# Side-chain swaps in a minibinder against a bacterial glyoxalase-family protein

The target is a bacterial glyoxalase/fosfomycin resistance/dioxygenase domain-containing protein, and the sequence used here may be just one domain of it. The site is a patch of β-strands and the loops around them, approached by a helical minibinder of 78 residues. Nothing was tested at the bench, so all structures and changes in binding are computed predictions.

Target sequence: MLGVKPYIAFKGNCAEAINFYKDKLGAEVLFSQTYGESPMAGKGPDDKIMHTSIKIGDSVVMACDNVFEDQNPTTVGNNISLAIGGDDAASAETMFNDLSDGGTVTMPMQETFWAERFGMLTDRFGINWMFNIDKPHDEQKTASA

Starting binder: SSEEMEEYAEPMKELYEQIERLAKRVEELEKSGGDPEELRKLKLRLEHMKEMFASTLARLMKKFGSSEFLDALERAMQ

Predicted structure:
Amino acid sequence: MLGVKPYIAFKGNCAEAINFYKDKLGAEVLFSQTYGESPMAGKGPDDKIMHTSIKIGDSVVMACDNVFEDQNPTTVGNNISLAIGGDDAASAETMFNDLSDGGTVTMPMQETFWAERFGMLTDRFGINWMFNIDKPHDEQKTASA
Amino acid sequence: SSEEMEEYAEPMKELYEQIERLAKRVEELEKSGGDPEELRKLKLRLEHMKEMFASTLARLMKKFGSSEFLDALERAMQ
């Protein structure tokens, strides 16, 4: 089966970002190797991340530090977001507040007609997040009578 | 430059050789019927290293040009 994994290139602060996600999202590091732990040792910033894979819930996210930017620098965009879904609104509220530390809340976490909680933020590393938390099923029984 | 490309092509060759050695170790453990948990962990590490090789290669190709860097890597590989 084919699948897709997000791949995030950081400008040199990948390790800080991964530690932040471990602390705030419960991310689990599946693999991590620096340039200094590789055959590239001594050829650049040895402490930067050559490749890492982390698990957030059931999803895998890959990341690196892009240290080869001379002709194609890494830029921060607003056209991709990582969506956090599920049905645990209390945990989502905590994660949203923690993720927003040092970042910008672009839509406050709130109930909407489609979601128990919905919110959007850009975190301190420039990553865009959307929280879209399901309503309990039984709330739909009497809404429009 | 050609010299700069060769400077990065050699570590990429070495990384590929590490991947090949790990792949052979996985194959040997499969044949011997070794510990299933150890085999699972080695297979996962092999997958991660292949992803690291591919993503690093992509970054170097963006830096130097795809055609030029691949040629340098192929020369290093013989």

In the starting model, binder helix 2 lay across the target's strands. Binder M52 touched target F31, Q33, M50 and H51, while binder E47 and E51 formed salt bridges with target K5. Binder R59 hydrogen-bonded to target Y7, Y35 and the backbone of M50 and D65. Helix 1 met the target loop carrying P39, M40 and K43, and both helices reached target F68.

A script chose the swaps, all in the binder. Each variant was built on and compared with the parent sequence, meaning the best design at that point.

## E7D/E14D

With E7D/E14D, the modelled interaction stayed about the same, and the parent was kept. Both swaps shortened an acidic side chain in helix 1. Position 7 went from grazing target K43 to making a backbone hydrogen bond with it, and D14 rested against target P39 as E14 had. The extra reach of glutamate seemed dispensable here.

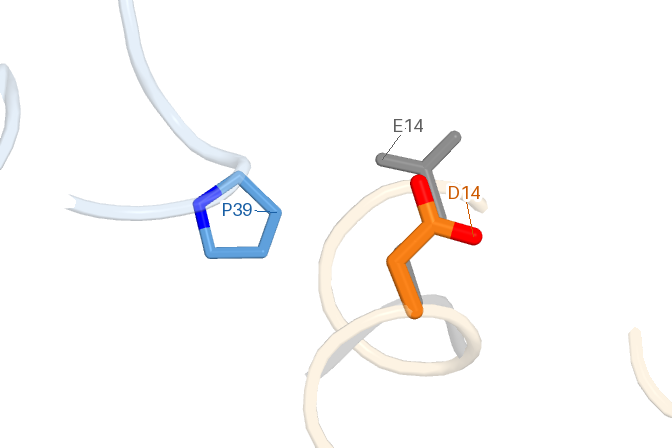
E14D beside target P39, with the old side chain in gray, the new one in orange and target residues in blue. Each close-up shows one of several predicted models, with close polar atoms joined by dashes; the text goes by what most predictions agree on, which may be fewer bonds.

## H48Y

H48Y made no real difference to the modelled interaction and was dropped. Histidine at this helix 2 position lay against target L30 and F31. Tyrosine kept both and also reached S53, so the strand surface had room for a larger ring but apparently offered little reward for it.

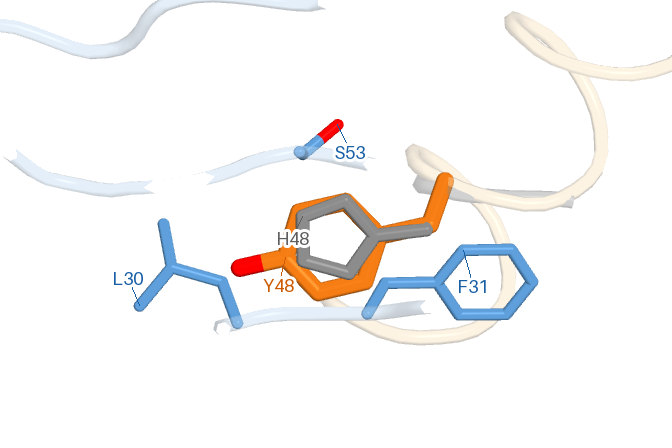
H48Y with target L30, F31 and S53.

## M12Q/L15R

The modelled interaction became far weaker with M12Q/L15R, which was discarded. In the parent, binder M12 leaned on target M40, and L15 sat just within reach of target P39 and M50. The variant could not be placed reliably on the target, so its contacts are unknown. Putting an amide and a charge against proline and methionines plausibly spoiled a greasy patch, or disturbed the binder's own helix packing. Neither swap can be blamed individually.

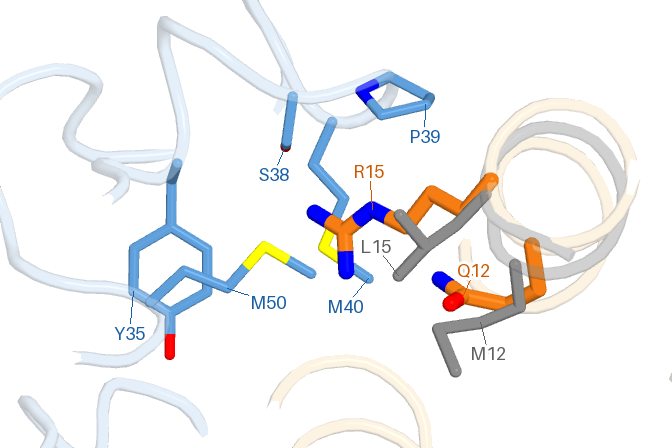
M12Q/L15R laid onto the earlier design's pose, with target Y35, S38, P39, M40 and M50.

## P11A/S55G

P11A/S55G strengthened the modelled interaction and became the parent sequence. In helix 1, P11 had touched target P39, M40 and K43, and alanine kept P39 and M40. In helix 2, S55 had rested on target Y7 and hydrogen-bonded to H51, whereas glycine only brushed Y7.

Contacts were lost, so they do not explain the gain. Replacing proline may have made helix 1 more regular, or removing the serine side chain may have let helix 2 settle against the strands. The swaps were never tested apart.

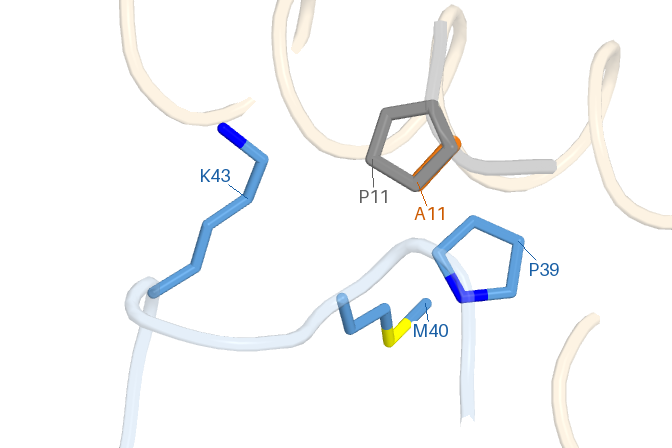
P11A with target P39, M40 and K43.

## K63A

K63A also gave a stronger modelled interaction and was carried forward. In the parent, this helix 2 lysine lay against target F68 and formed a salt bridge with D70. Alanine gave up the bridge, kept F68 and picked up Q71, while binder R59 lost touch with target N66. An exposed salt bridge often contributes little, because water competes for both charges. A compact methyl group may simply have fitted this loop better than a long, mobile lysine.

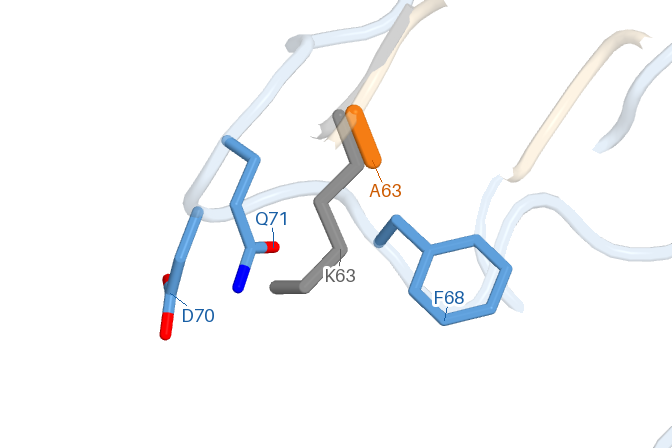
K63A with target F68, D70 and Q71.

## S67E

S67E left the modelled interaction essentially unchanged and was not kept. Neither serine nor glutamate at this helix 3 position made lasting contact with the target. Elsewhere, binder E7 settled against target K43 and binder H48 against target L30, with no evident benefit.

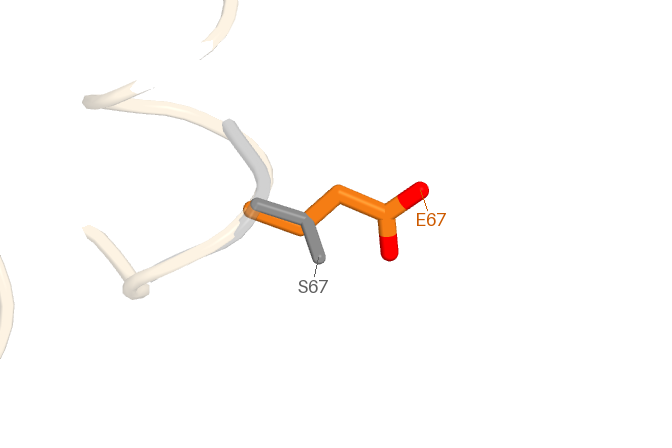
S67E, with no target residue close enough to be drawn.

## E51G

The modelled interaction weakened with E51G, so the parent stayed. Binder E51, in helix 2, had paired with target K5 and laid its side chain against M62. Glycine lost both and only skimmed target Y7 and H51, and a regained contact between binder H48 and target L30 did not compensate. The glutamate probably mattered for both charge and packing, although glycine may also have loosened the helix.

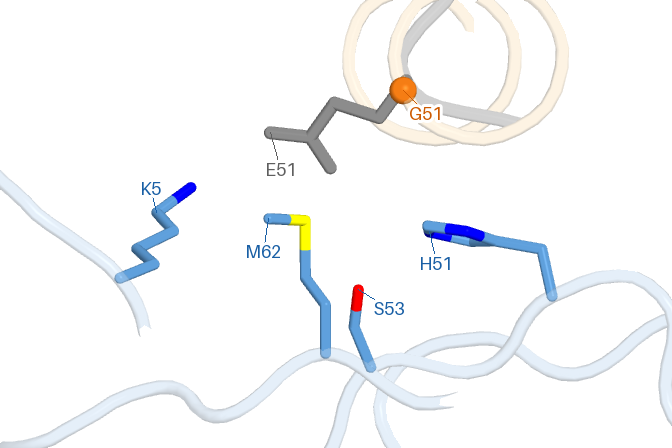
E51G with target K5, H51, S53 and M62.

## E47D

For E47D the modelled interaction held level, and the swap was set aside. Although binder E47 had bridged to target K5 at the start, it was only marginally in contact in this parent. The shorter aspartate lost even that, while binder L60 gained a contact with target M40. Of the acidic residues near K5, E51 looked the more important.

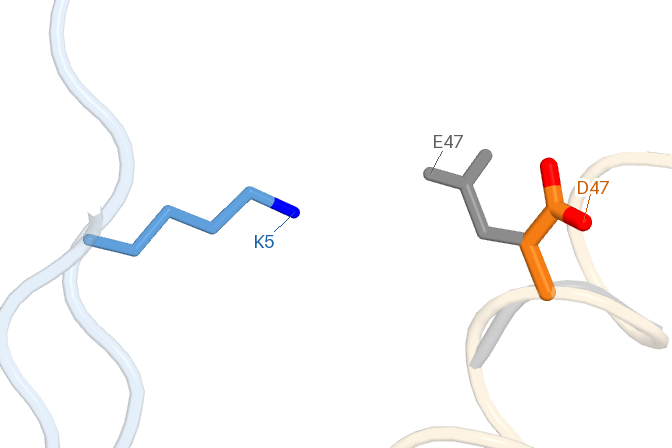
E47D with target K5.

## L60F

L60F neither strengthened nor weakened the modelled interaction appreciably, and the parent was retained. Leucine at this helix 2 position touched target F68, and phenylalanine reached M40 as well. Binder F64 gained target F68 and binder H48 gained target L30, but binder A63 lost target Q71. The aromatic ring suited its nonpolar neighbours, yet the rearranged contacts brought no net advantage.

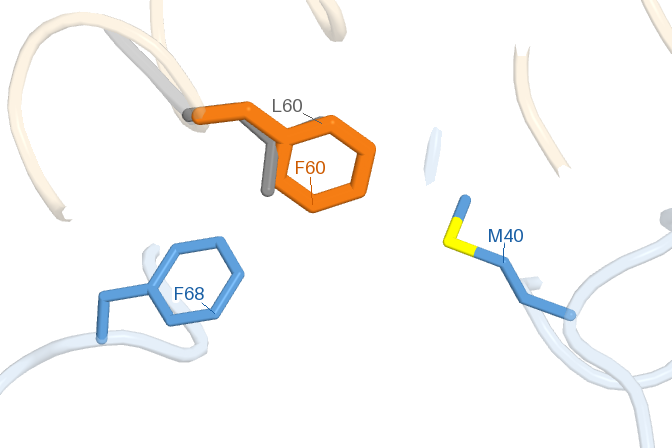
L60F with target M40 and F68.

## M12I

After M12I, the modelled interaction was much as before, and methionine stayed. The shorter, branched isoleucine no longer held target M40, and binder T56 lost its contact with M40 too. This suggests that the earlier M12Q/L15R result involved more than losing the contact between binder M12 and target M40. Polarity at position 12, the arginine at 15, or both could have been responsible.

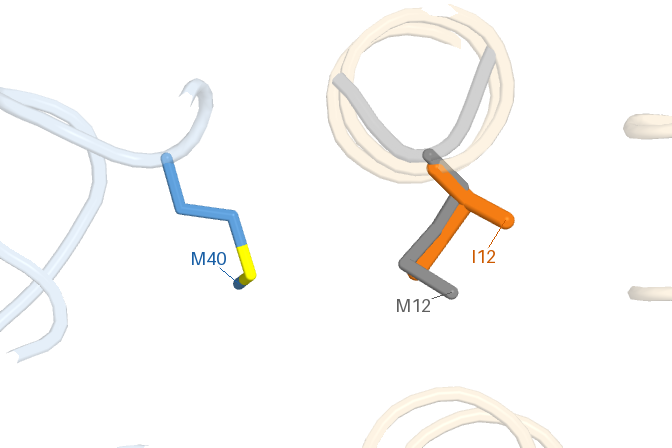
M12I with target M40.

## E7K/K62M

E7K/K62M produced no clear shift in the modelled interaction and was not adopted. Binder K7 lay against target K43 despite their like charges, and binder M62 in helix 2 settled on target N72, firming up contacts that had been faint. Meanwhile, binder T56 lost target M40, and R59 lost its hydrogen bond to target Y35. The gains and losses may have cancelled, or all may have been minor.

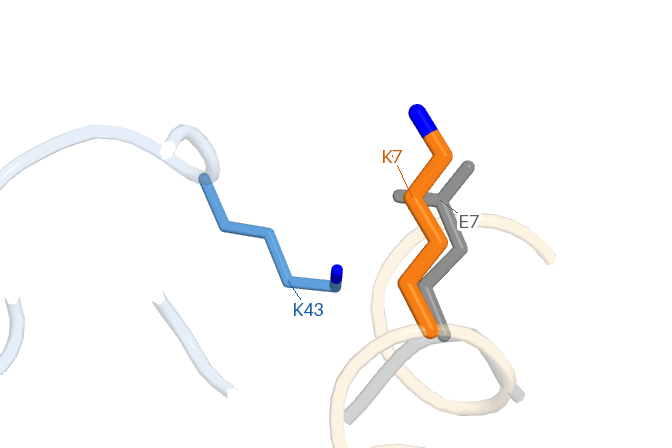
E7K with target K43.

## M52F

M52F left the modelled interaction far weaker and was rejected. Binder M52 sat at the centre of the strand surface, among target F31, Q33, M50 and H51. With phenylalanine there was no trustworthy bound arrangement to inspect. Both residues are hydrophobic, so shape is the likely explanation: methionine can bend into a tight space that may not accept a broad, rigid ring.

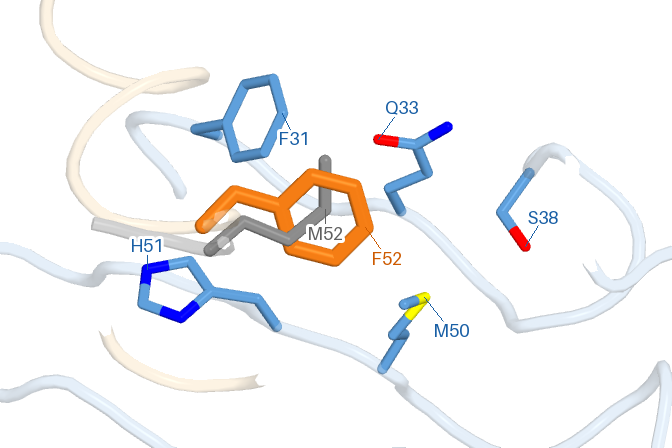
M52F with target F31, Q33, S38, M50 and H51.

## E7M/L60N

The modelled interaction was about as strong with E7M/L60N as with the parent, which remained in place. Binder M7 reached target M40 and K43, where glutamate had only grazed K43. N60 still touched target F68, now joined by binder F64. Against that, binder A11 lost target P39, and binder M12 and T56 both lost target M40. Position 60 seemed able to accept a polar residue, at least alongside M7.

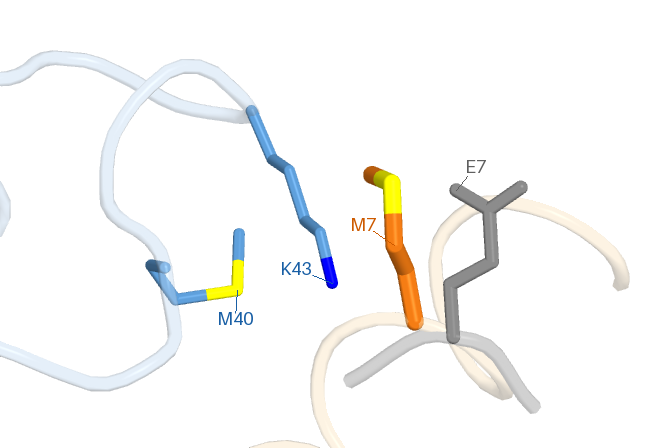
E7M with target M40 and K43.

## E47R/A63S

E47R/A63S sharply weakened the modelled interaction and was discarded. Binder E47 had been loosely near target K5, and arginine made no lasting contact. S63 kept target F68 but lost Q71, and binder R59 lost its hydrogen bond to target Y35.

These changes hardly explain so large a drop, since the Q71 and Y35 contacts had each disappeared in other variants without cost. Arginine may have been repelled by K5, or a hydroxyl may have been unwelcome beside F68, but the pair cannot be separated.

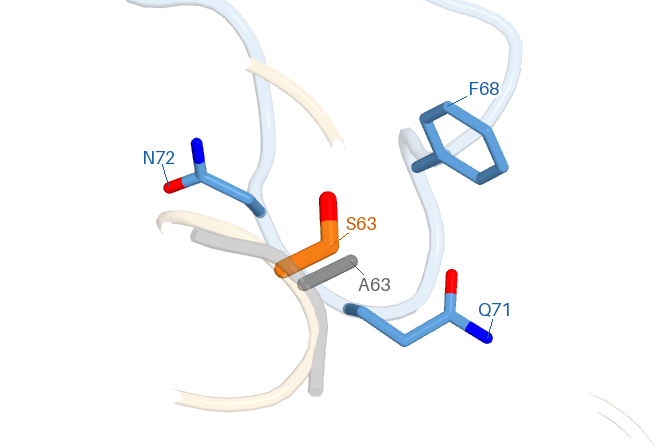
A63S with target F68, Q71 and N72.

## Y16A

With Y16A the modelled interaction grew stronger, and this variant became the parent. Neither tyrosine nor alanine at this helix 1 position stayed in contact with the target. The new contact was elsewhere, a hydrogen bond from binder Y8 to the backbone of target K43. The effect was presumably indirect, perhaps because a small, helix-favouring residue let helix 1 sit slightly differently.

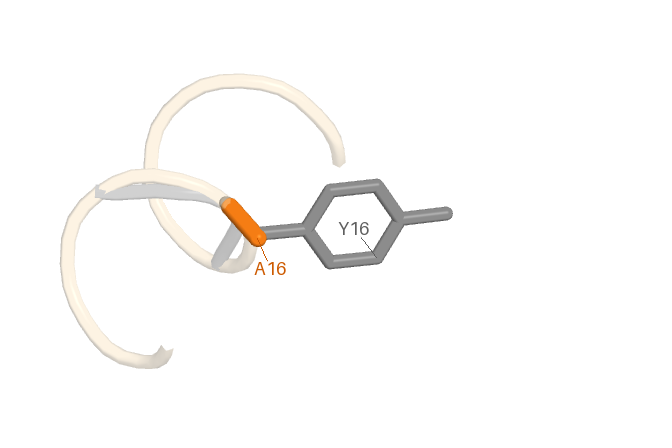
Y16A, with no target residue close enough to be drawn.

## E3K

E3K had no appreciable effect on the modelled interaction and was left out. Position 3, near the start of helix 1, stayed clear of the target with either charge, which probably explains the indifference.

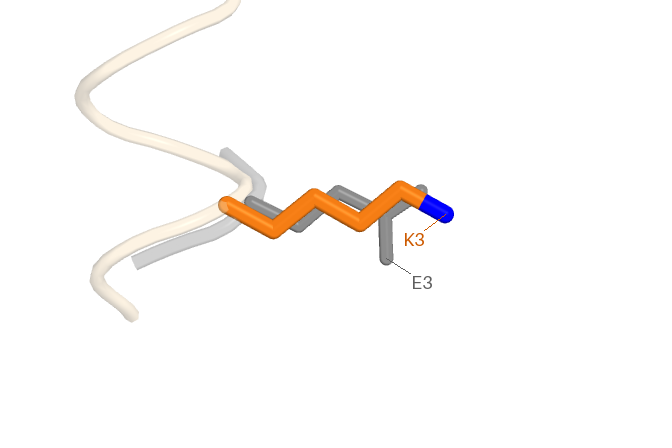
E3K, with no target residue close enough to be drawn.

## The final design and what the target favours

The best design overall carried P11A/Y16A/S55G/K63A. Its modelled interaction was far stronger than that of the starting binder, and its interface was predicted with confidence.

Final binder: SSEEMEEYAEAMKELAEQIERLAKRVEELEKSGGDPEELRKLKLRLEHMKEMFAGTLARLMKAFGSSEFLDALERAMQ

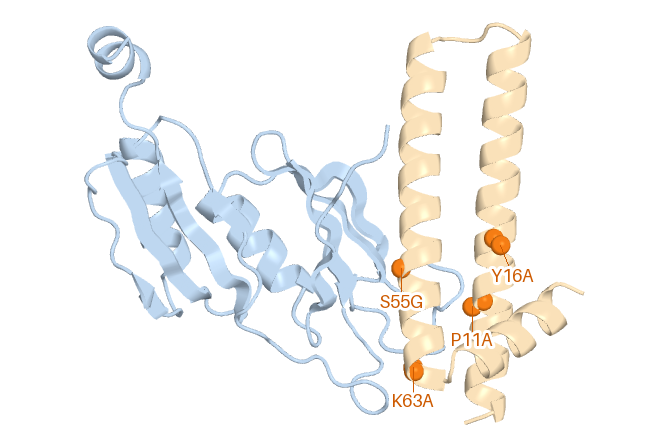
The whole final complex, with the target in pale blue, the binder in pale orange and side chains that differ from the start as orange spheres.

The predictions favoured a helix 2 with flexible methionine at 52, among target F31, Q33, M50 and H51, and glutamate at 51, against target K5 and M62. Binder R59 hydrogen-bonded to target Y7, Y35 and the M50 backbone, and H48 and M49 covered target F31. R59 and M49 were never swapped, so their importance rests on contacts alone.

Along the target loops, the models favoured mostly nonpolar surfaces: binder Y8, A11, M12 and L15 against the P39/M40/K43 stretch, and alanine at 63 against F68 and Q71. Every retained swap made a side chain smaller, including alanine at 16, away from the interface, and glycine at 55, which was tested only with A11. Binder positions 3, 7, 14, 48, 60, 62 and 67 tolerated the changes tried, but extra contacts there brought no predicted gain.

The predictions argued against phenylalanine at 52, glycine at 51, and the combinations M12Q/L15R and E47R/A63S.